A lone phenylalanine stands among the aspartates and glutamates of a largely helical site on our target, a PqqD family protein from a Flavobacteriaceae bacterium. The binder is a 124-residue nanobody, and numbering is sequential along each chain. All structures and outcomes here come from computation rather than experiment.

Target: MNKITKIKITKEEYKNISKYTAIPIGIVFLEEKKGCYLQGNKEDFEKLLDKLSNYFVEHGTDKKEEINAIGYNIERLIDKLSIIYDEN

Starting nanobody: EVQLVESGGGLVQPGGSLRLSCAASGRTSSIFYMGWYRQAPGKGRELVAGIITKYDLTGYADSVKGRFTISRDNAKNTLYLQMNSLRPEDTAVYYCAFYERLGPGNGLGSIVYWGQGTLVTVSS

Predicted structure:
């Protein structure tokens, strides 16, 4: 059963995700009066998380192997999107 | 403080396999990212693979995708690198790195801990 999850994000967060990776087709961006959301099933959000984690590994550290601004942005995005795993 | 010890390096023929281990001791509760890096003679240190501890999300350098697998054992505080289909260009000293978050949230920076390295030589 494909549970549909709606996750609140900012417009800037959506822009950053789109800059880092292609968003899976099953995830829809919604702009509503109360805010912006990503909506999709768990499987598609898992694909997005995998894409973001690979981008983190390849681009989230600088030449001194320290976490850079992209890395911190992705870490925050992963924290927000990982609520798909909180099924209690 | 976190202390890291790598093991599992050695001499292997092209096409062979090795499994590297990185055993951690000390306080690891604030570790949010772990990685393997390598440094070939006369070259800079480069990323090989990484794992984000939240849900063990992984990523790889293009040069090792499909051949190397990063994993960890939560109970033993040990990071692994399974290296298959080894090539001469994989010859390097391999280092593990653990990244500690310095406060609540990610805005306060991080500190990285390094192991001593383990040598992998791929040669016929």
């Amino acid at each position: 059963m494909n549970k549909i999850t709606k996750i609140k994000i900012t417009k800037e967060e959506y822009k950053n995700i789109s800059k880092y990776t292609a968003i899976p087709i099953g995830i829809v961006f919604l702009e509503e009066k109360k805010g912006c959301y990503l909506q999709g099933n768990k499987e598609d959000f898992e694909k997005l998380l995998d894409k973001l984690s690979n981008y983190f590994v390849e681009h989230g550290t600088d030449k001194k192997e320290e976490i850079n601004a992209i890395g911190y942005n992705i870490e925050r995005l992963i924290d927000k999107l990982s609520i798909i795993y909180d099924e209690n | 403080e976190v202390q890291l010890v790598e093991s599992g390096g050695g001499l292997v023929q092209p096409g062979g396999s090795l499994r590297l281990s990185c055993a951690a001791s000390g306080r690891t509760s604030s570790i949010f990212y772990m990685g393997w890096y390598r440094q070939a003679p006369g070259k800079g240190r480069e990323l090989v693979a990484g794992i984000i501890t939240k849900y063990d999300l992984t990523g790889y350098a293009d040069s090792v995708k499909g051949r190397f697998t990063i994993s960890r054992d939560n109970a033993k505080n040990t990071l692994y690198l399974q290296m298959n289909s080894l090539r001469p260009e994989d010859t390097a000293v391999y280092y593990c790195a653990f990244y500690e978050r310095l406060g609540p949230g990610n805005g306060l920076g991080s500190i990285v801990y390094w192991g001593q390295g383990t040598l992998v030589t791929v040669s016929s």

Each design makes swaps in the incumbent, the best nanobody so far.

## Design 1: Positions 58 and 59

The swaps are Thr58 to Asn and Gly59 to Gln, in CDR2. Thr58 makes a backbone hydrogen bond with target Ser53, and Gly59 grazes target Asn54 and Val57. With both swaps, the nanobody is predicted to bind far less tightly. No reliable pose emerges; perhaps this strand lies too close to the helix for larger side chains.

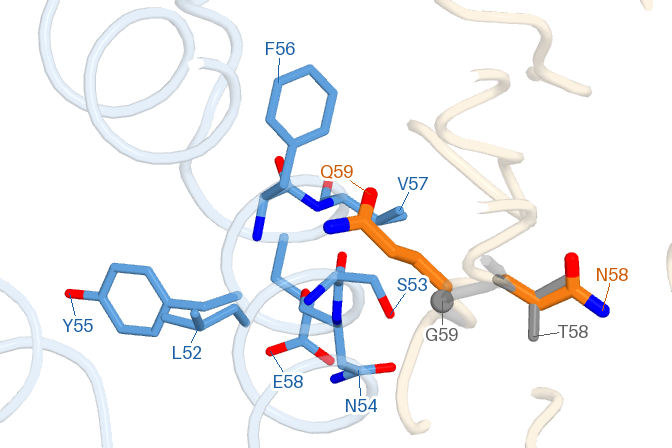
Thr58 to Asn and Gly59 to Gln, laid onto the earlier pose near target Ser53, Asn54 and Val57, with old side chains gray, new ones orange and target residues blue. Each close-up shows one of several predicted models, with close polar atoms joined by dashes; a bond that most other predictions lack is treated as absent in the text.

## Design 2: Position 108

Leu108 to Pro changes a CDR3 residue with no lasting target contact. In predicted binding, this design roughly matches the incumbent. The proline meets target Tyr72 and its neighbors gain hydrogen bonds, but binder Asn106 stops packing against that ring, so the changes may cancel. Leucine stays.

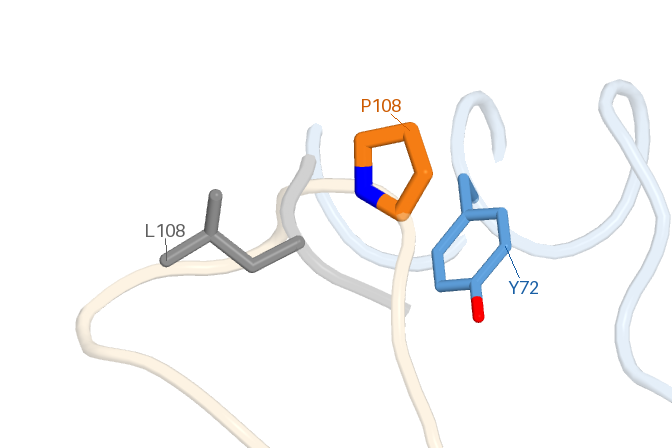
Leu108 to Pro beside target Tyr72.

## Design 3: Position 110

Ser110 to Trp replaces a residue that makes a backbone hydrogen bond with target Tyr72. Introduced into the incumbent, it produces a computed gain in binding. The indole lies against target Ile67, Tyr72 and Glu75, probably burying surface that serine cannot reach. This becomes the incumbent.

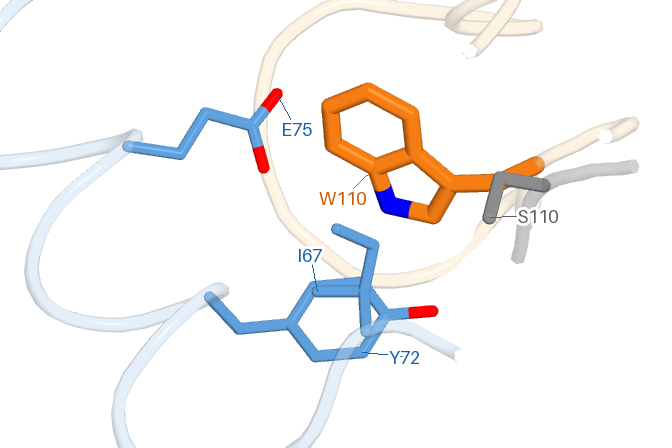
Ser110 to Trp with target Ile67, Tyr72 and Glu75.

## Design 4: Positions 105 and 110

Gly105 to Lys comes with Trp110 to Val. Gly105 has a backbone hydrogen bond with target Glu75, while Trp110 covers the patch just described. The predicted outcome is a large loss of binding. The complex cannot be placed with confidence. Lysine may distort the loop, or valine may fit poorly, and we cannot separate the two.

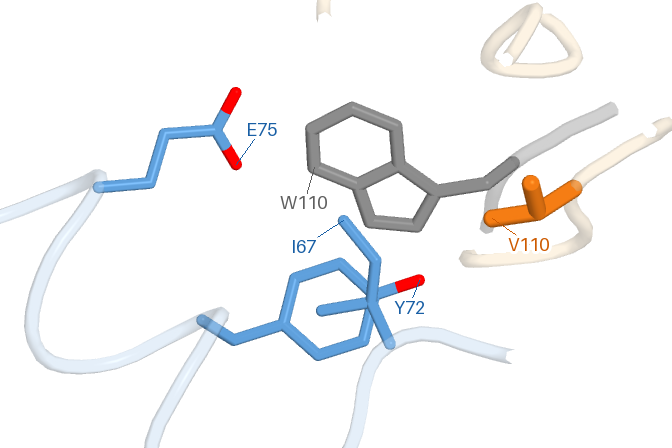
Trp110 to Val with target Ile67, Tyr72 and Glu75.

## Design 5: Positions 58 and 59

Thr58 to Ile and Gly59 to Asp revisit the pair that bonds to target Ser53 and skims Asn54 and Val57. With these swaps, modelled binding is much weaker. Again there is no trustworthy pose. Crowding at position 59 would explain both this and Design 1, although Thr58 changes each time too.

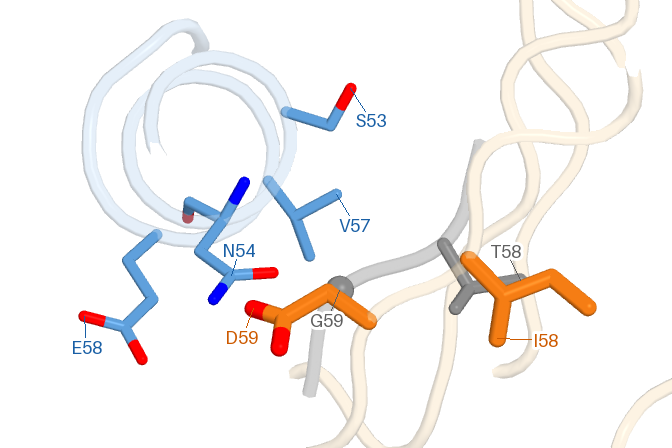
Thr58 to Ile and Gly59 to Asp near target Ser53, Asn54, Val57 and Glu58.

## Design 6: Position 50

Gly50 to Val adds a side chain where the nanobody only brushes target Val57. The design is predicted to outperform the incumbent. Valine contacts target Phe56 and Val57, plausibly filling a hydrophobic gap, even as binder Ile52 loses its packing against target Ser53 and Phe56. Val50 is carried forward.

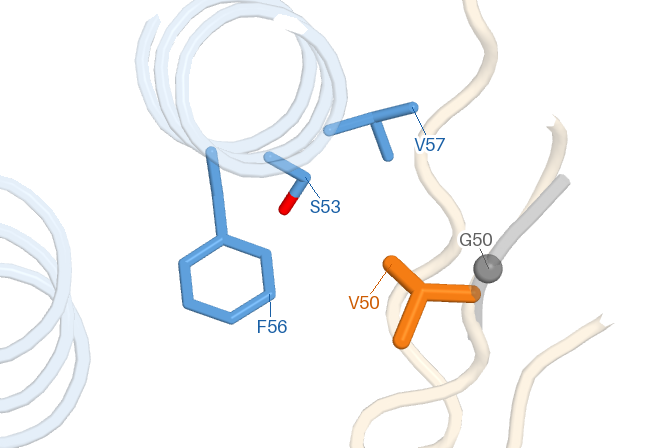
Gly50 to Val with target Ser53, Phe56 and Val57.

## Design 7: Positions 59 and 107

The swaps are Gly59 to Ser and Gly107 to Phe. The first glycine lightly touches target Ser53, Asn54 and Val57, the second target Tyr72. Together they produce a large computed loss in binding. With no dependable pose, I can only suspect that even serine crowds position 59, or that CDR3 needs its glycine.

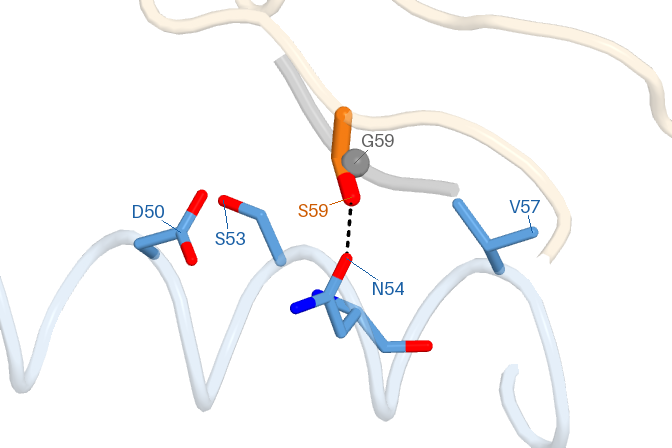
Gly59 to Ser near target Asp50, Ser53, Asn54 and Val57.

## Design 8: Position 109

Gly109 to Met alters another residue at the fringe of target Tyr72. The modelled outcome is a loss of binding. Methionine makes the same glancing contact, so the contacts do not explain the result.

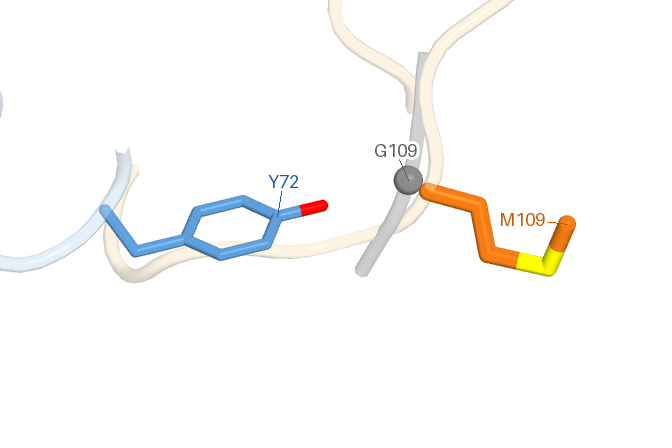
Gly109 to Met beside target Tyr72.

## Design 9: Positions 33 and 58

Tyr33 to Phe accompanies Thr58 to Ala. Tyr33 rests on target Phe56 and Ile67, while Thr58 now only skims target Asp50, Ser53 and Asn54. With this pair, the nanobody is expected to bind about as tightly. Both new residues keep those contacts, suggesting that neither hydroxyl matters much here. The incumbent stands.

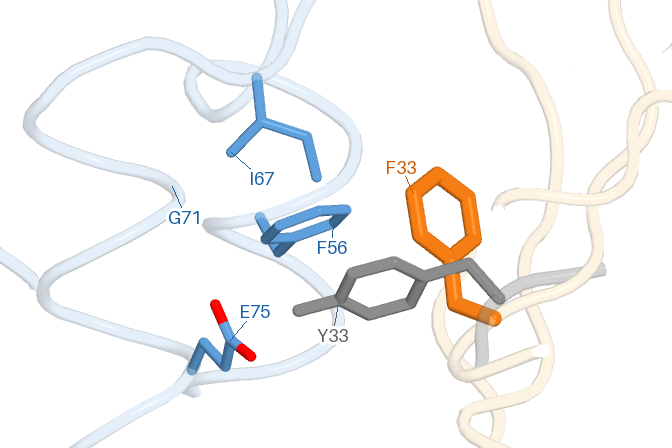
Tyr33 to Phe with target Phe56, Ile67, Gly71 and Glu75.

## Design 10: Positions 32 and 58

Now Phe32 to Val joins Thr58 to Ala. Phe32, in CDR1, leans on target Glu75, and Thr58 has the same light contacts. This design beats the incumbent in predicted binding. Neither new residue touches much, but binder Tyr33 gains a hydrogen bond to target Glu75, and binder Tyr55 gains one to target Asp79. Less bulk may let these neighbors settle, though Trp110 loses its packing on target Glu75. Neither swap is tested alone, and both are kept.

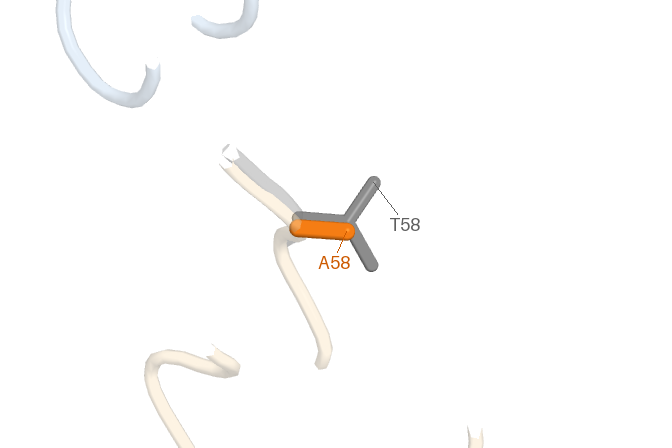
Thr58 to Ala, with no target residue near enough to draw.

## Design 11: Position 57

Leu57 to Trp enlarges a side chain seated against target Leu49 and Ile78. In the incumbent, it produces a large predicted loss in binding. Tryptophan keeps target Leu49 and reaches Glu46 and Tyr85 but leaves Ile78, while binder Tyr55 loses target Ile78 and Asp79. The indole is probably too big for this aliphatic seat.

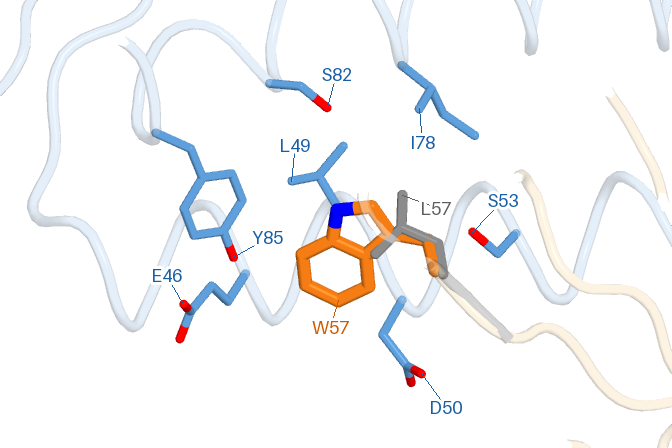
Leu57 to Trp among target Glu46, Leu49, Ile78 and Tyr85.

## Design 12: Position 52

Ile52 to Phe changes a residue that now scarcely reaches target Ser53 and Ile78. The computed outcome is a loss of binding. The ring packs against target Ser53, Phe56 and Ile78, but binder Tyr33 and Tyr55 lose their hydrogen bonds to target Glu75 and Asp79. In these surroundings, it seems to fit at its neighbors' expense.

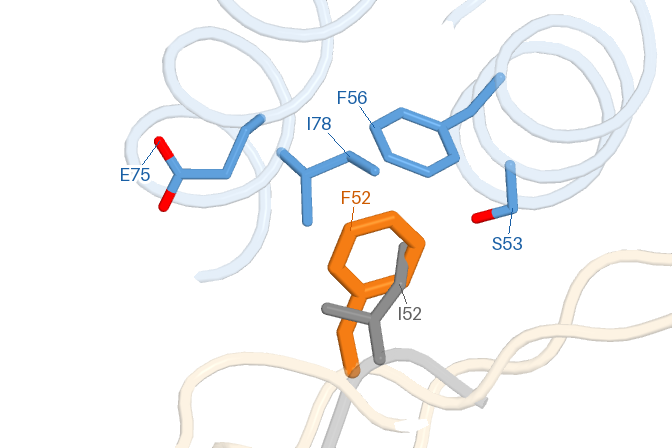
Ile52 to Phe with target Ser53, Phe56, Glu75 and Ile78.

## Design 13: Position 110

Trp110 to Ser removes a residue that covers target Ile67 and Tyr72 and hydrogen-bonds to the latter. With serine back, the nanobody is predicted to bind about as tightly. Serine hardly touches either residue, so the indole's advantage apparently depends on context, perhaps on the target Glu75 contact lost in Design 10. Trp110 stays.

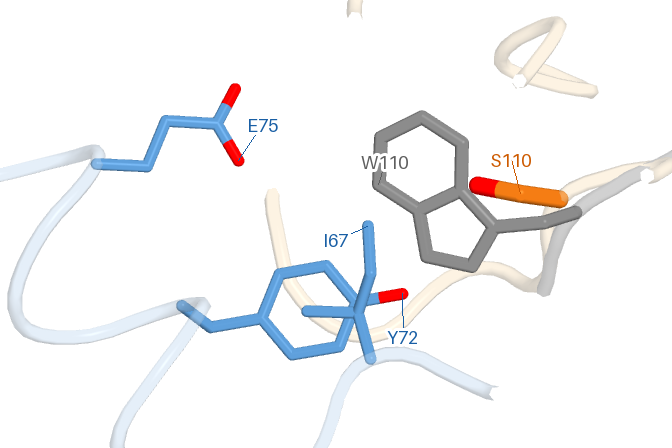
Trp110 to Ser with target Ile67, Tyr72 and Glu75.

## Design 14: Positions 55 and 101

The swaps are Tyr55 to Thr and Arg101 to Tyr. Tyr55 lies across target Ile78, Asp79 and Ser82, hydrogen-bonding to the aspartate, and Arg101 forms a salt bridge with target Glu75. Predicted binding falls far below the incumbent's. No convincing pose remains. Losing an aromatic contact and a charge pair together is a likely cause, but their shares are unknown.

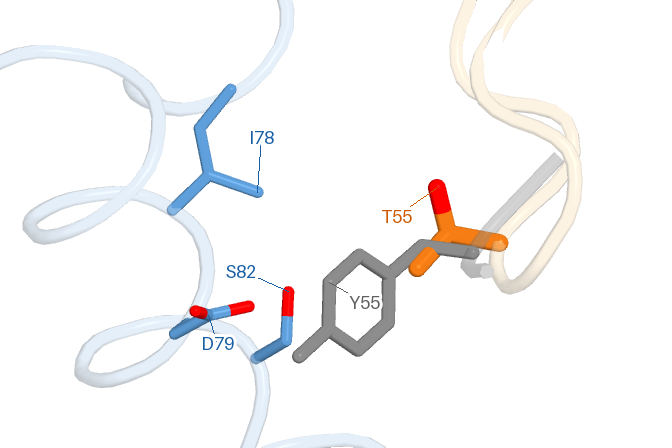
Tyr55 to Thr, laid onto the earlier pose beside target Ile78, Asp79 and Ser82.

## Design 15: Positions 32 and 110

Val32 to Phe and Trp110 to Ser restore starting residues. Val32 grazes target Glu75, and Trp110 covers target Ile67 and Tyr72. The pair produces a modelled loss in binding. Phe32 presses on target Ile67 and Glu75, Ser110 touches little, and binder Tyr55 loses target Ile78 and Asp79. Since the serine swap alone is neutral, bulk at position 32 is the likelier cause.

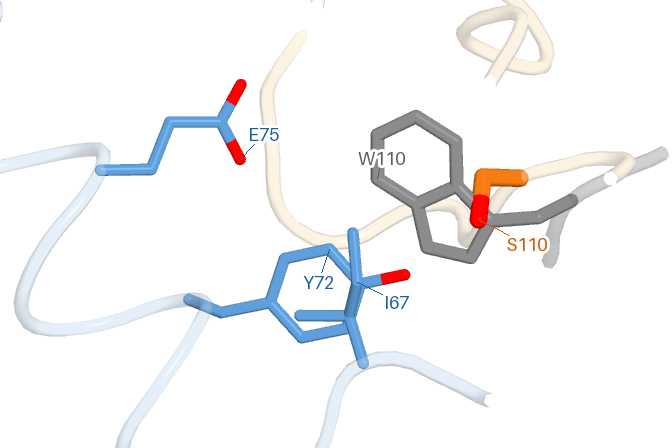
Trp110 to Ser near target Ile67, Tyr72 and Glu75.

## Design 16: Positions 52 and 108

Ile52 to Phe is paired with Leu108 to Pro. Ile52 brushes target Ser53 and Ile78, and Leu108 has no steady partner. The expected outcome is a loss of binding. Phe52 packs much as in Design 12, with the same hydrogen bonds lost, and proline, just reaching target Tyr72, apparently cannot compensate.

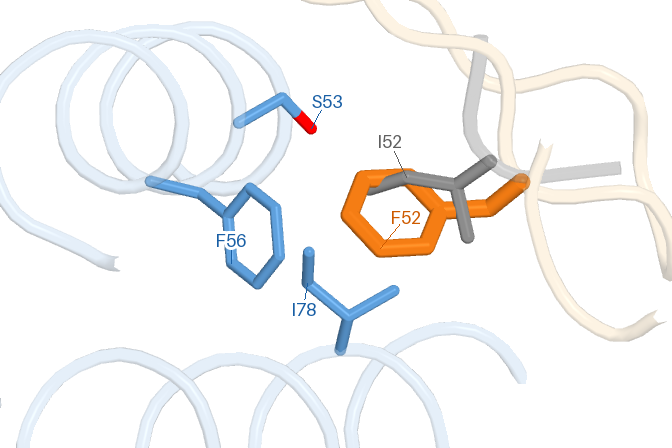
Ile52 to Phe with target Ser53, Phe56 and Ile78.

## Design 17: Positions 50 and 52

Val50 to Gly accompanies Ile52 to Phe. Val50 sits against target Phe56 and Val57, while Ile52 skims target Ser53 and Ile78. With both swaps, the nanobody is predicted to bind more tightly. Phe52 contacts target Ser53, Phe56, Glu75 and Ile78, Gly50 only grazes target Val57, and binder Ala58 gains a backbone hydrogen bond with target Ser53. Only position 50 differs from Design 12, so removing valine probably gives the ring room. Both swaps are kept.

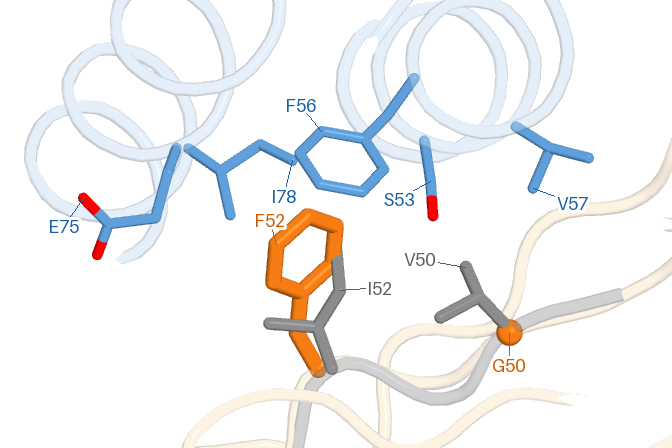
Val50 to Gly and Ile52 to Phe with target Ser53, Phe56, Val57, Glu75 and Ile78.

## What the target wants

Design 17 is the best overall, with predicted binding far above the start. It carries Phe32 to Val, Ile52 to Phe, Thr58 to Ala and Ser110 to Trp.

Final nanobody: EVQLVESGGGLVQPGGSLRLSCAASGRTSSIVYMGWYRQAPGKGRELVAGIFTKYDLAGYADSVKGRFTISRDNAKNTLYLQMNSLRPEDTAVYYCAFYERLGPGNGLGWIVYWGQGTLVTVSS

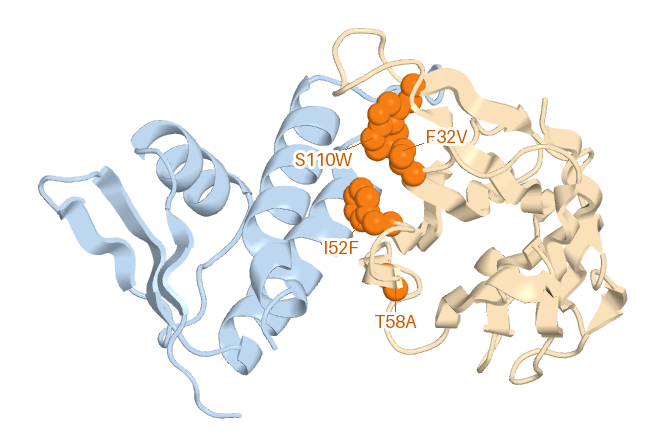
The final complex, with the target pale blue, the nanobody pale orange and side chains that differ from the start as orange spheres.

The predictions favor a hydrophobic center over target Phe56 and Ile78, built from binder Phe52, an aromatic ring at 33 and leucine at 57. Added bulk suits position 50 or 52, but not both, and Gly50 with Phe52 is the best pairing tried.

Around that center, the favored design answers the target's acids: binder Lys54 pairs with Asp79, binder Arg101 pairs with Glu75, and binder Tyr55 hydrogen-bonds to Asp86, though none is tested alone. Binder residues 58 to 60 make backbone hydrogen bonds with target Ser53 and Asn54. Binder Trp110 covers target Ile67, Tyr72 and Glu75, with a benefit that depends on its surroundings.

The predictions also favor valine over phenylalanine at 32, and avoiding tryptophan at 57 and methionine at 109. They argue for keeping Gly59 too, since every design that replaces it fares far worse, although always alongside a second swap.